Designing a nanobody against prophage Lp2 protein 24

The target is prophage Lp2 protein 24 from Peptoniphilus, or possibly one domain of it: MIHKIVIKNRLPGMNEVINKNRVNKFAGARLKKETTEMIAWNIKAQMNGKIKNQIDITFKWHCKDKRRDKDNIMSAQKFIFDGLQMAGIIKNDGWNEVRNISHEFLMSGTEMVEIYMQEV

The starting nanobody, numbered sequentially along its chain, is: QVQLVETGGGLVQAGGSLRLSCAASGNIFIHNHQGWFRQAPGKQRELVAAIGTLGGLEYADSVKGRFTISRDNTKGSVYLQMNSLKPEDTAVYYCAAFRLINSRRIQVYWGRGTQVTVSS

Modelled complex:
């Protein structure tokens, strides 16, 4: 069974968190919290229930420009895994819950991410 | 239990404007995130605009510059001013709110939705 979630927002990466911490030592933590909560809210809008089987997960990152390196863009996966847990979709993001992780990058004129979860 | 009631939907010509309102009943003040989601036929429900407890704003990329979310802090009521409407904005618009149950989970409240139809 395959599940799809779409987050139609530009997500911060770890570089943005680091930069916030340079301004204020609590600002990075606040950015993480707010990002995770908004992702959890988006997930609850699009999915019900829990995935009990192990999953393969694919992130399709849509970008407006090339100003951010791919490793920074994909680092937002941490917030998505936390959001999935906060929304109650997965119990954990460990070896038993997640098998393979894949990232794809598209220049599509919008900032968004499509998240595909295939039950193994 | 909080109940959310949307008003202000309807039929409007492309380029026009509408203002949606969301009133809470029961425990009127949810001091958490409030916002608007929409769902077009055959599509997933998507975030349109959100306002956080500290006033932080988030907008879907497709509505930036055209839509404005606001809140009456006295009541916690939420408004969505929609300008320069396009046919692709046609959807059922849902008022929503969430609160943290704990640091690990959220509870989401949804309104019944109001239809917005934008004719070409």

All structures here are computed, and every effect on binding is a prediction, not a measurement.

1. The grip of the A96P, L100V, I106Q, V108I mutant on the target is predicted to loosen. In the starting nanobody, these CDR3 positions supply nonpolar contacts: A96 with target W41, L100 with target E37 and M86, I106 with target K44 and M86, and V108 with target K44. The mutant cannot be placed reliably, so its new contacts are unknown. The starting design remains the parent sequence, the best so far, on which the next mutant is built.

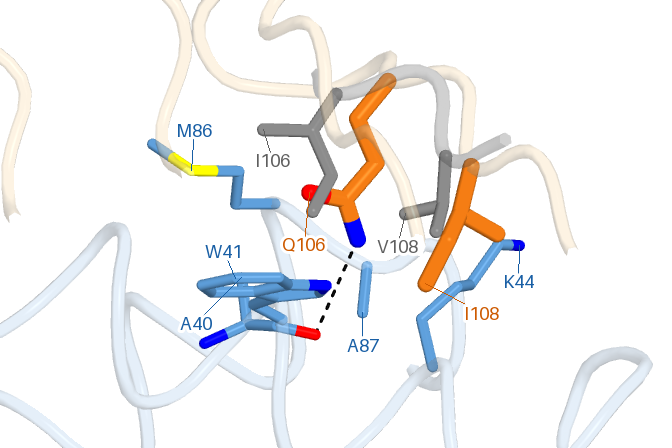
Changes I106Q and V108I near target W41, K44 and M86, with old side chains in gray, new ones in orange and target residues in blue. Throughout, dashed lines are the polar contacts of just the one model drawn; a bond that most other predictions lack is treated as absent in the text.

2. If F98Y is engineered into CDR3, the target is expected to find the nanobody a far tighter partner. Phenylalanine already lies against target E37 and W41. Tyrosine keeps both contacts and adds a hydrogen bond to E37. Since the residues differ only by a hydroxyl, that bond is the likely source of the gain, although neighboring contacts also shift. Y98 enters the parent sequence.

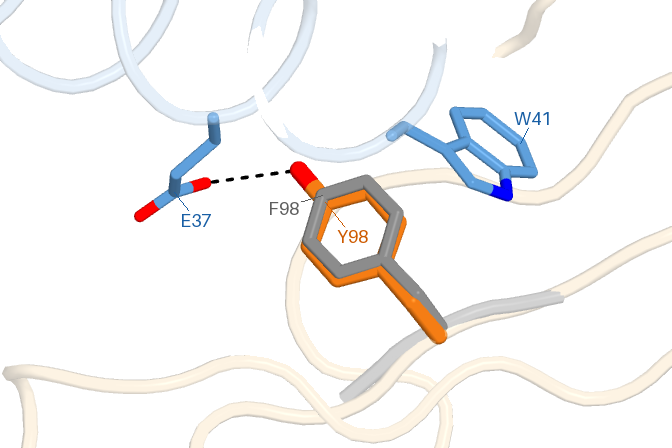
F98Y beside target E37 and W41.

3. Swap in H33T, Q34M, G52F and E58T, and the nanobody ends up a stronger predicted binder. In CDR2, G52 has no lasting contact, whereas F52 rests against target E34. In CDR1, T33 meets target W41 more fully than histidine does, while position 34 remains peripheral. T58 gives up the glutamate's hydrogen bond to target N9, and binder L54 gains contact with target R30. Added packing plausibly outweighs the lost bond, though no change is tested alone. All four are carried forward.

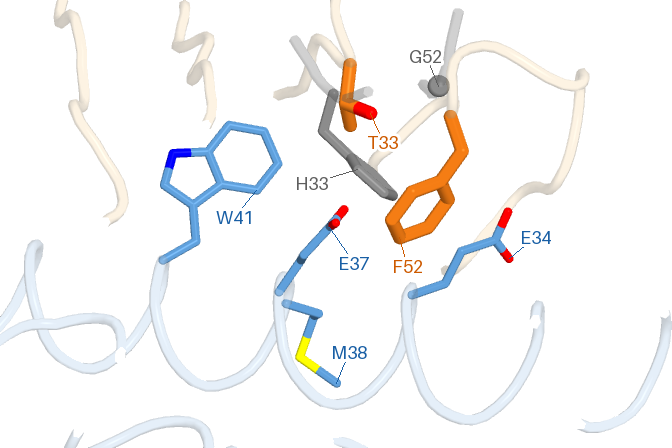
H33T and G52F with target E34, E37, M38 and W41.

4. The computed verdict on T33I, L54I, G55F and V108Y is greatly reduced binding. In the parent sequence, T33 and V108 touch target W41, L54 lies against target R30 and hydrogen-bonds to it through the backbone, and G55 grazes R30. Three replacements add bulk, so crowding is possible, but the mutant has no dependable modeled position in which to check this. The parent sequence stands.

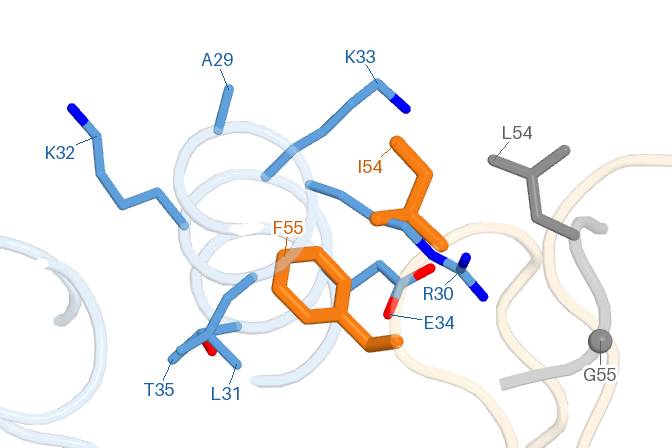
L54I and G55F near target R30, K33 and E34, with the mutant laid onto the earlier design's pose.

5. In the models, the combination F52K, R104F, R105Y and I106M appears to be about neutral. K52 lies against target E34, as the phenylalanine does. In CDR3, F104 makes fuller contact with target Q85 and M86, and M106 trades contact with target K44 for E37. Y105, however, loses the arginine's hydrogen bond to the target Q85 backbone, and framework D61 loses its salt bridge to target K64. Gains and losses may cancel, and none of the changes is kept.

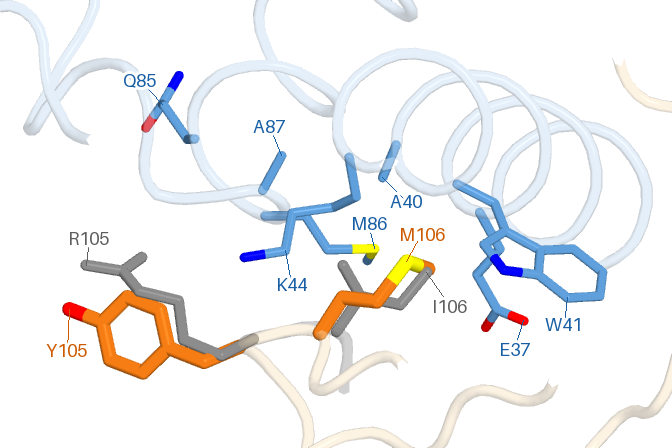
I106M and R105Y among target E37, W41, K44, Q85 and M86.

6. With L54I, Y98E, L100G and R104F, the predicted grip on the target loosens. E98 hydrogen-bonds to target W41, but puts a negative charge beside target E37, where tyrosine supplies a hydrogen bond. G100 has no side chain to replace the leucine's contacts with target E37 and M86. I54 still touches target R30 but loses its backbone bond, and F104 stays peripheral. Repulsion and lost packing are both plausible causes, and the parent sequence is retained.

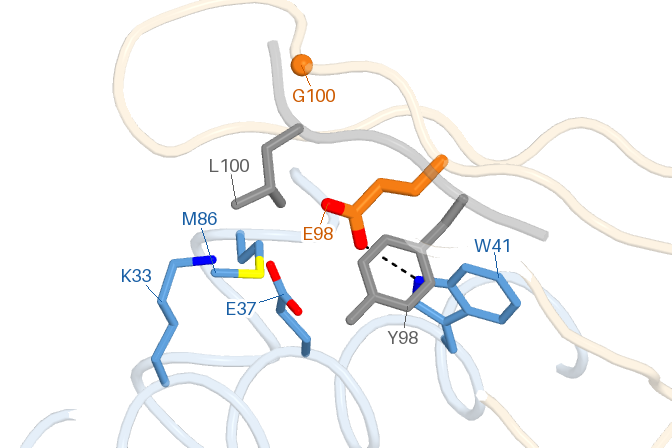
Y98E and L100G near target E37, W41 and M86.

7. If L54Y, Y59F, Y98W and I106L are introduced, the target is predicted to find the nanobody a much looser partner. W98 keeps the contact with target W41 but loses hold of E37. Y54 exchanges target R30 for a hydrogen bond to E34, and L106 loses side-chain contact with target M86. F59 preserves the bond to target N9, which comes from the binder's backbone. A larger ring at 98 seems a poor substitute for a well-placed hydroxyl, though the other changes may share the cost. The mutant is discarded.

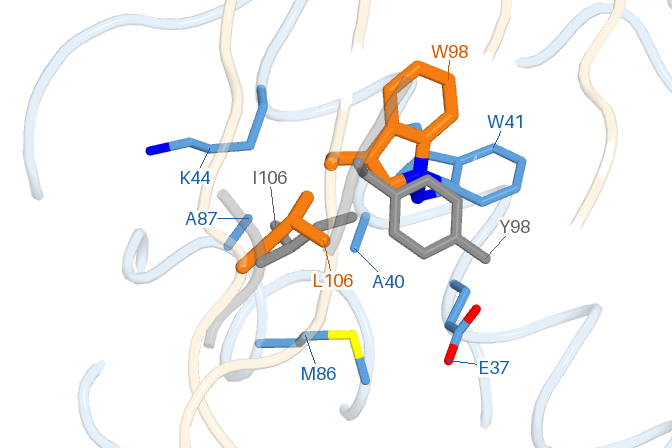
I106L and Y98W beside target E37, W41, K44 and M86.

8. Swapping in T53P, G56T, S103G and R105I yields a stronger binder in the prediction. In CDR2, G56 only skims target R30, whereas T56 hydrogen-bonds to both R30 and E34, as suits a hydroxyl that can donate and accept. In CDR3, I105 settles against target A40, K44 and M86 and bonds backbone to backbone with M86, largely taking over from binder I106. The arginine's bond to the target Q85 backbone now comes from binder R104. P53 and G103 make little or no contact, though they may shape their loops. All four changes join the parent sequence.

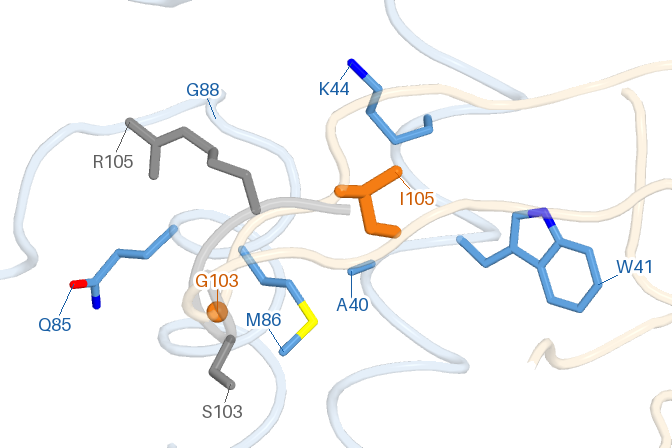
R105I and S103G near target A40, K44, Q85 and M86.

9. The predicted verdict on Y98N is reduced binding. Asparagine still touches target W41 but loses both the hydrogen bond and the packing with E37. Binder T33 picks up a bond to E37, while framework contacts with target K4, K8 and Q46 are lost. This single change suggests that polarity alone is insufficient at 98, and that the ring's reach matters too. Tyrosine stays.

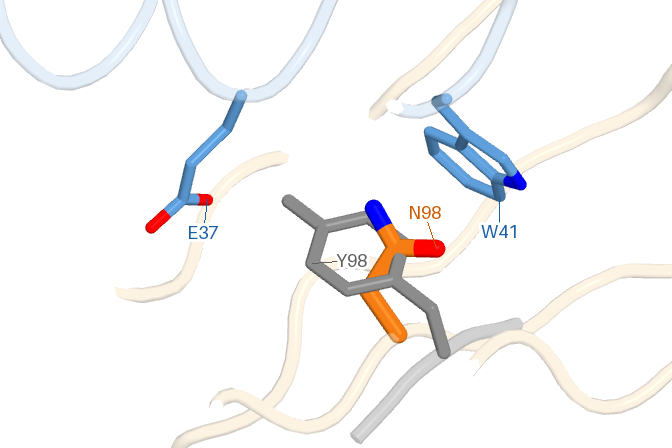
Y98N beside target E37 and W41.

10. According to the calculation, the set G35F, A50T, F52I and G103K appears to compromise binding severely. In the parent sequence, G35 and A50 sit at the edge of target W41, F52 covers target E34, and G103 brushes target M86. Larger side chains at 35 and 50 may leave the tryptophan too little room, but this is conjecture, since no trustworthy complex emerges. The changes are dropped.

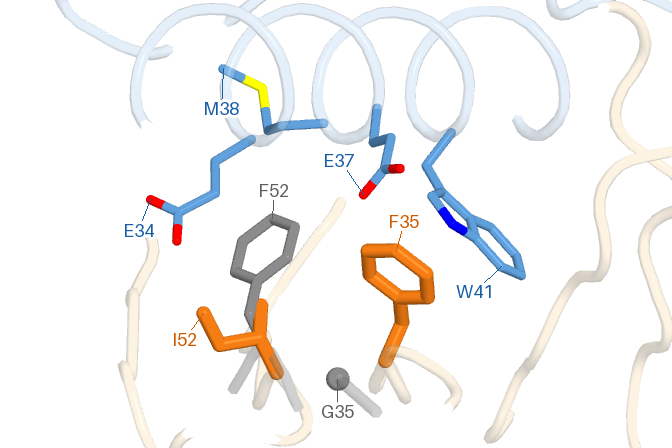
F52I and G35F near target E34, M38 and W41.

11. The modeled grip of the T33D, G55S, Y59S, Y98F mutant loosens sharply. D33 retains contact with target W41 but brings a like charge close to target E37, while F98 loses the hydrogen bond to that same glutamate. S59 keeps the backbone bond to target N9, and S55 makes no lasting contact. Binder F52 also shifts off target E34. The less favorable surroundings of E37 probably contribute, and the parent sequence is unchanged.

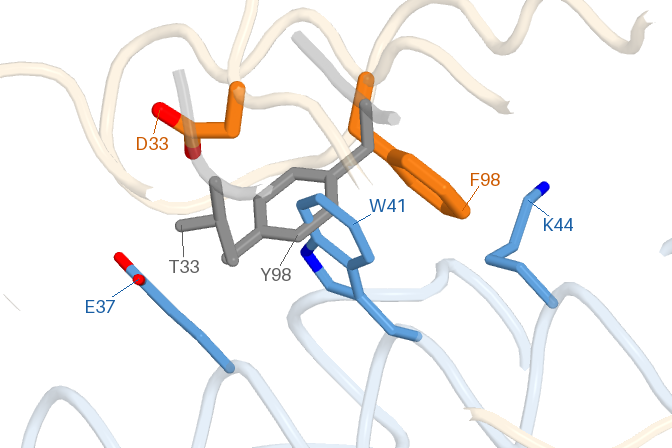
Y98F and T33D with target E37, W41 and K44.

12. If A50G, A96E, Y98F and G103D are built in, the target is expected to find the nanobody a far looser partner. F98 lies against target E37 and W41 but lacks the hydrogen bond. E96 puts a carboxylate where alanine meets W41, and burying a charge there is likely to be costly. G50 and D103 remain marginal, while framework W110 loses contact with target A45. This mutant is set aside.

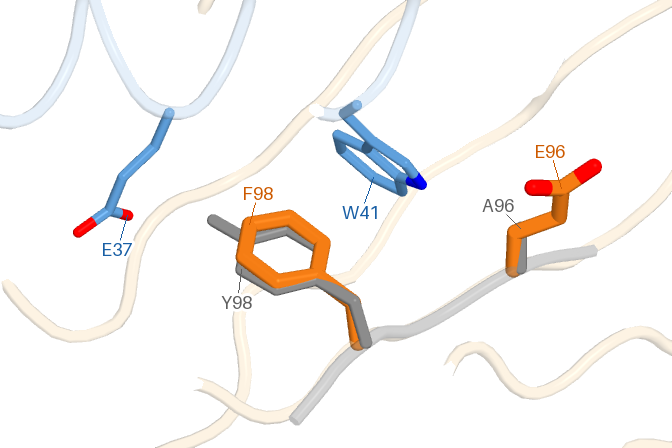
Y98F and A96E beside target E37 and W41.

13. Swap in T58V, A96M, L100M and G103D, and the nanobody ends up a much weaker predicted binder. M96 still meets target W41, and V58 is as peripheral as the threonine. M100 keeps target M86 but loses E37. D103 gains a salt bridge to target K33, while framework D61 loses its bonds to target K8 and K64. Bulk at 96 may disturb the fit, but the contacts do not clearly explain so large a loss. None of the changes is adopted.

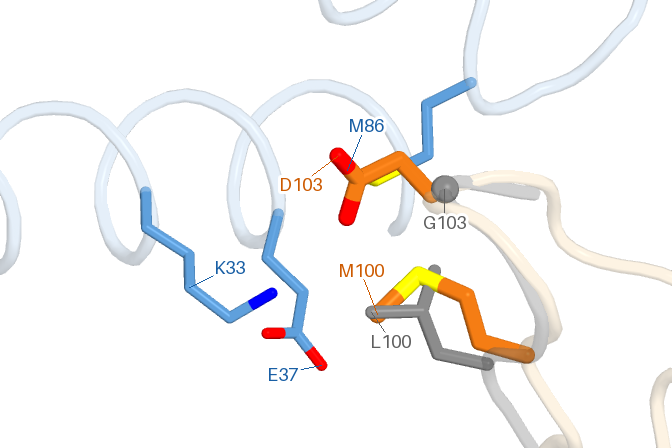
L100M and G103D near target K33, E37 and M86.

14. The computed verdict on A97L is essentially unchanged binding. Alanine and leucine alike make only glancing contact with target W41, so the added bulk at this CDR3 position probably points away from the interface. The parent sequence keeps alanine.

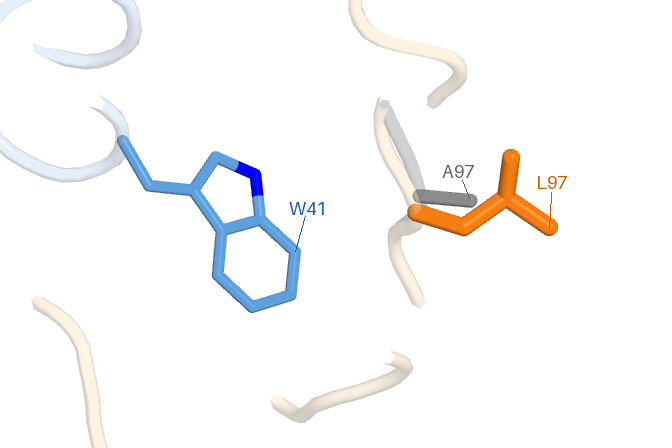
A97L near target W41.

15. In the models, the combination L54D, Y98P, G103K and R104K appears to weaken binding greatly. P98 touches target W41 but abandons E37, and proline may also constrain CDR3. D54 forms a salt bridge with target R30, yet sits close to the like charge of target E34, and binder T56 loses its bond to R30. K104 reproduces the arginine's contacts with target Q85 and M86, while K103 adds little. The new salt bridge seems unable to offset the losses, and the parent sequence stands.

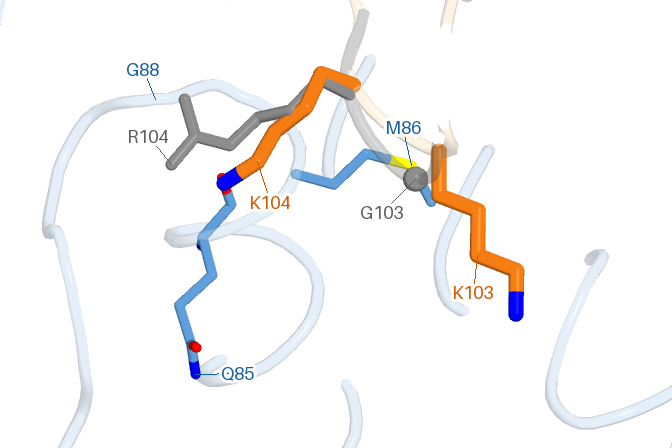
R104K and G103K near target Q85, M86 and G88.

16. With G35S, A50L, A96K and L100D, the predicted grip loosens drastically. Three small residues bordering target W41 grow larger, and an aspartate replaces the leucine that lies against target E37 and M86. Crowding and charge repulsion are reasonable suspicions, but the mutant's placement is too uncertain to confirm either. It is not carried forward.

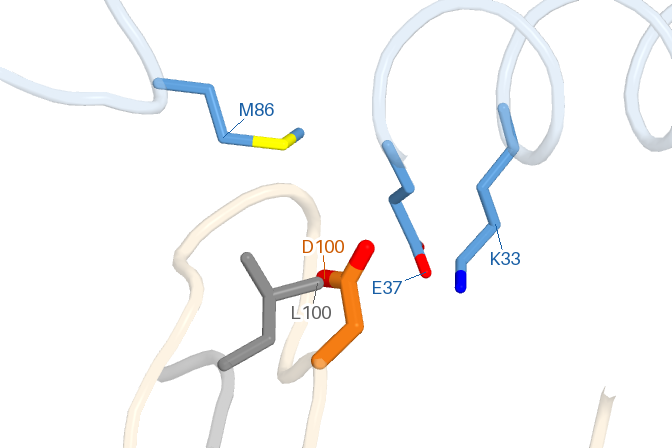
L100D near target K33, E37 and M86, with the mutant laid onto the earlier design's pose.

17. If M34I, F52K, Y59T and Y98R are engineered in, the target is predicted to find the nanobody a much looser partner. K52 forms a salt bridge with target E34, and R98 forms one with target E37 while still touching W41. However, T59 loses the backbone bond to target N9, and binder L54 and T56 lose their hold on target R30. I34 remains peripheral. Complementary charges apparently cannot make up for the lost CDR2 contacts, and the parent sequence is retained.

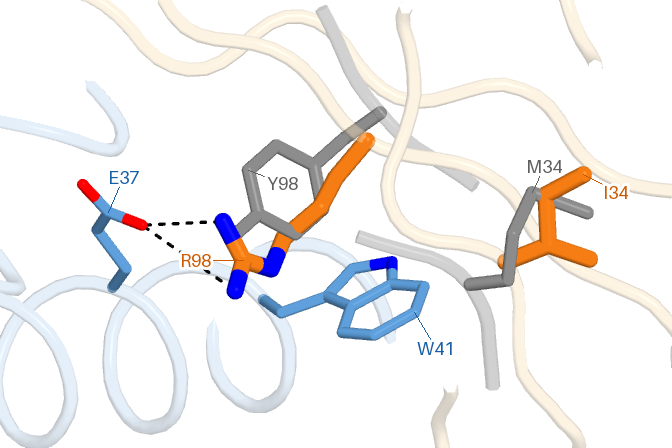
Y98R and M34I near target E37 and W41.

18. Swapping in F29S, L54G, Y98F and I105R leaves a weaker binder in the prediction. F98 lacks the hydrogen bond to target E37, and G54 hardly reaches target R30. R105 bonds to the target Q85 backbone, leaving binder I106 to resume contact with target A40 and M86. Position 29 has no lasting contact in either form. The losses at 54 and 98 are plausible causes, and the changes are not kept.

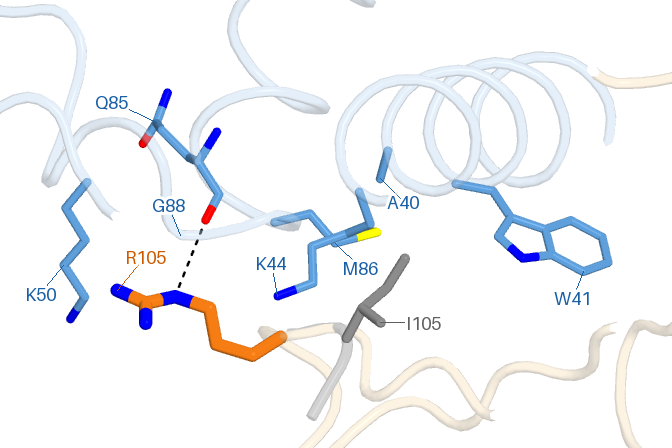
I105R near target A40, K44, Q85, M86 and G88.

The best design is mutant 8, which carries H33T, Q34M, G52F, T53P, G56T, E58T, F98Y, S103G and R105I. It has a confidently modeled interface and is predicted to bind far better than the starting nanobody.

Its sequence is: QVQLVETGGGLVQAGGSLRLSCAASGNIFIHNTMGWFRQAPGKQRELVAAIFPLGTLTYADSVKGRFTISRDNTKGSVYLQMNSLKPEDTAVYYCAAYRLINGRIIQVYWGRGTQVTVSS

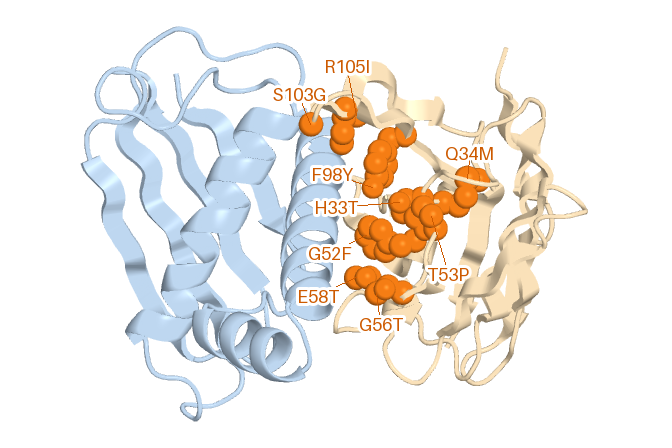
The whole final complex, with the target in pale blue, the binder in pale orange and side chains that differ from the start as orange spheres.

The predictions favor a binder that surrounds W41 on the target's helical face with uncharged side chains, here T33, F37, L47, A96 and Y98. The clearest preference is for tyrosine at 98, whose ring meets target W41 while its hydroxyl is placed to bond with E37. Phenylalanine and asparagine each do worse in direct comparisons.

Other preferences come from grouped changes and are less certain. The models favor nonpolar L100 and I105 against target M86, with I105 also reaching A40 and K44. In CDR2, they favor F52 against target E34, L54 against R30, and the T56 hydroxyl between the two. Hydrogen bonds from the binder Y59 backbone to target N9 and from R104 to the target Q85 backbone extend the interface, as do salt bridges from framework E46 and D61 to target K8 and K64.

The same predictions argue against acidic residues near target E37, and against enlarging binder positions 35, 50 and 96 beside target W41. They also suggest that a new salt bridge is a poor trade when existing packing and hydrogen bonds are lost along with it.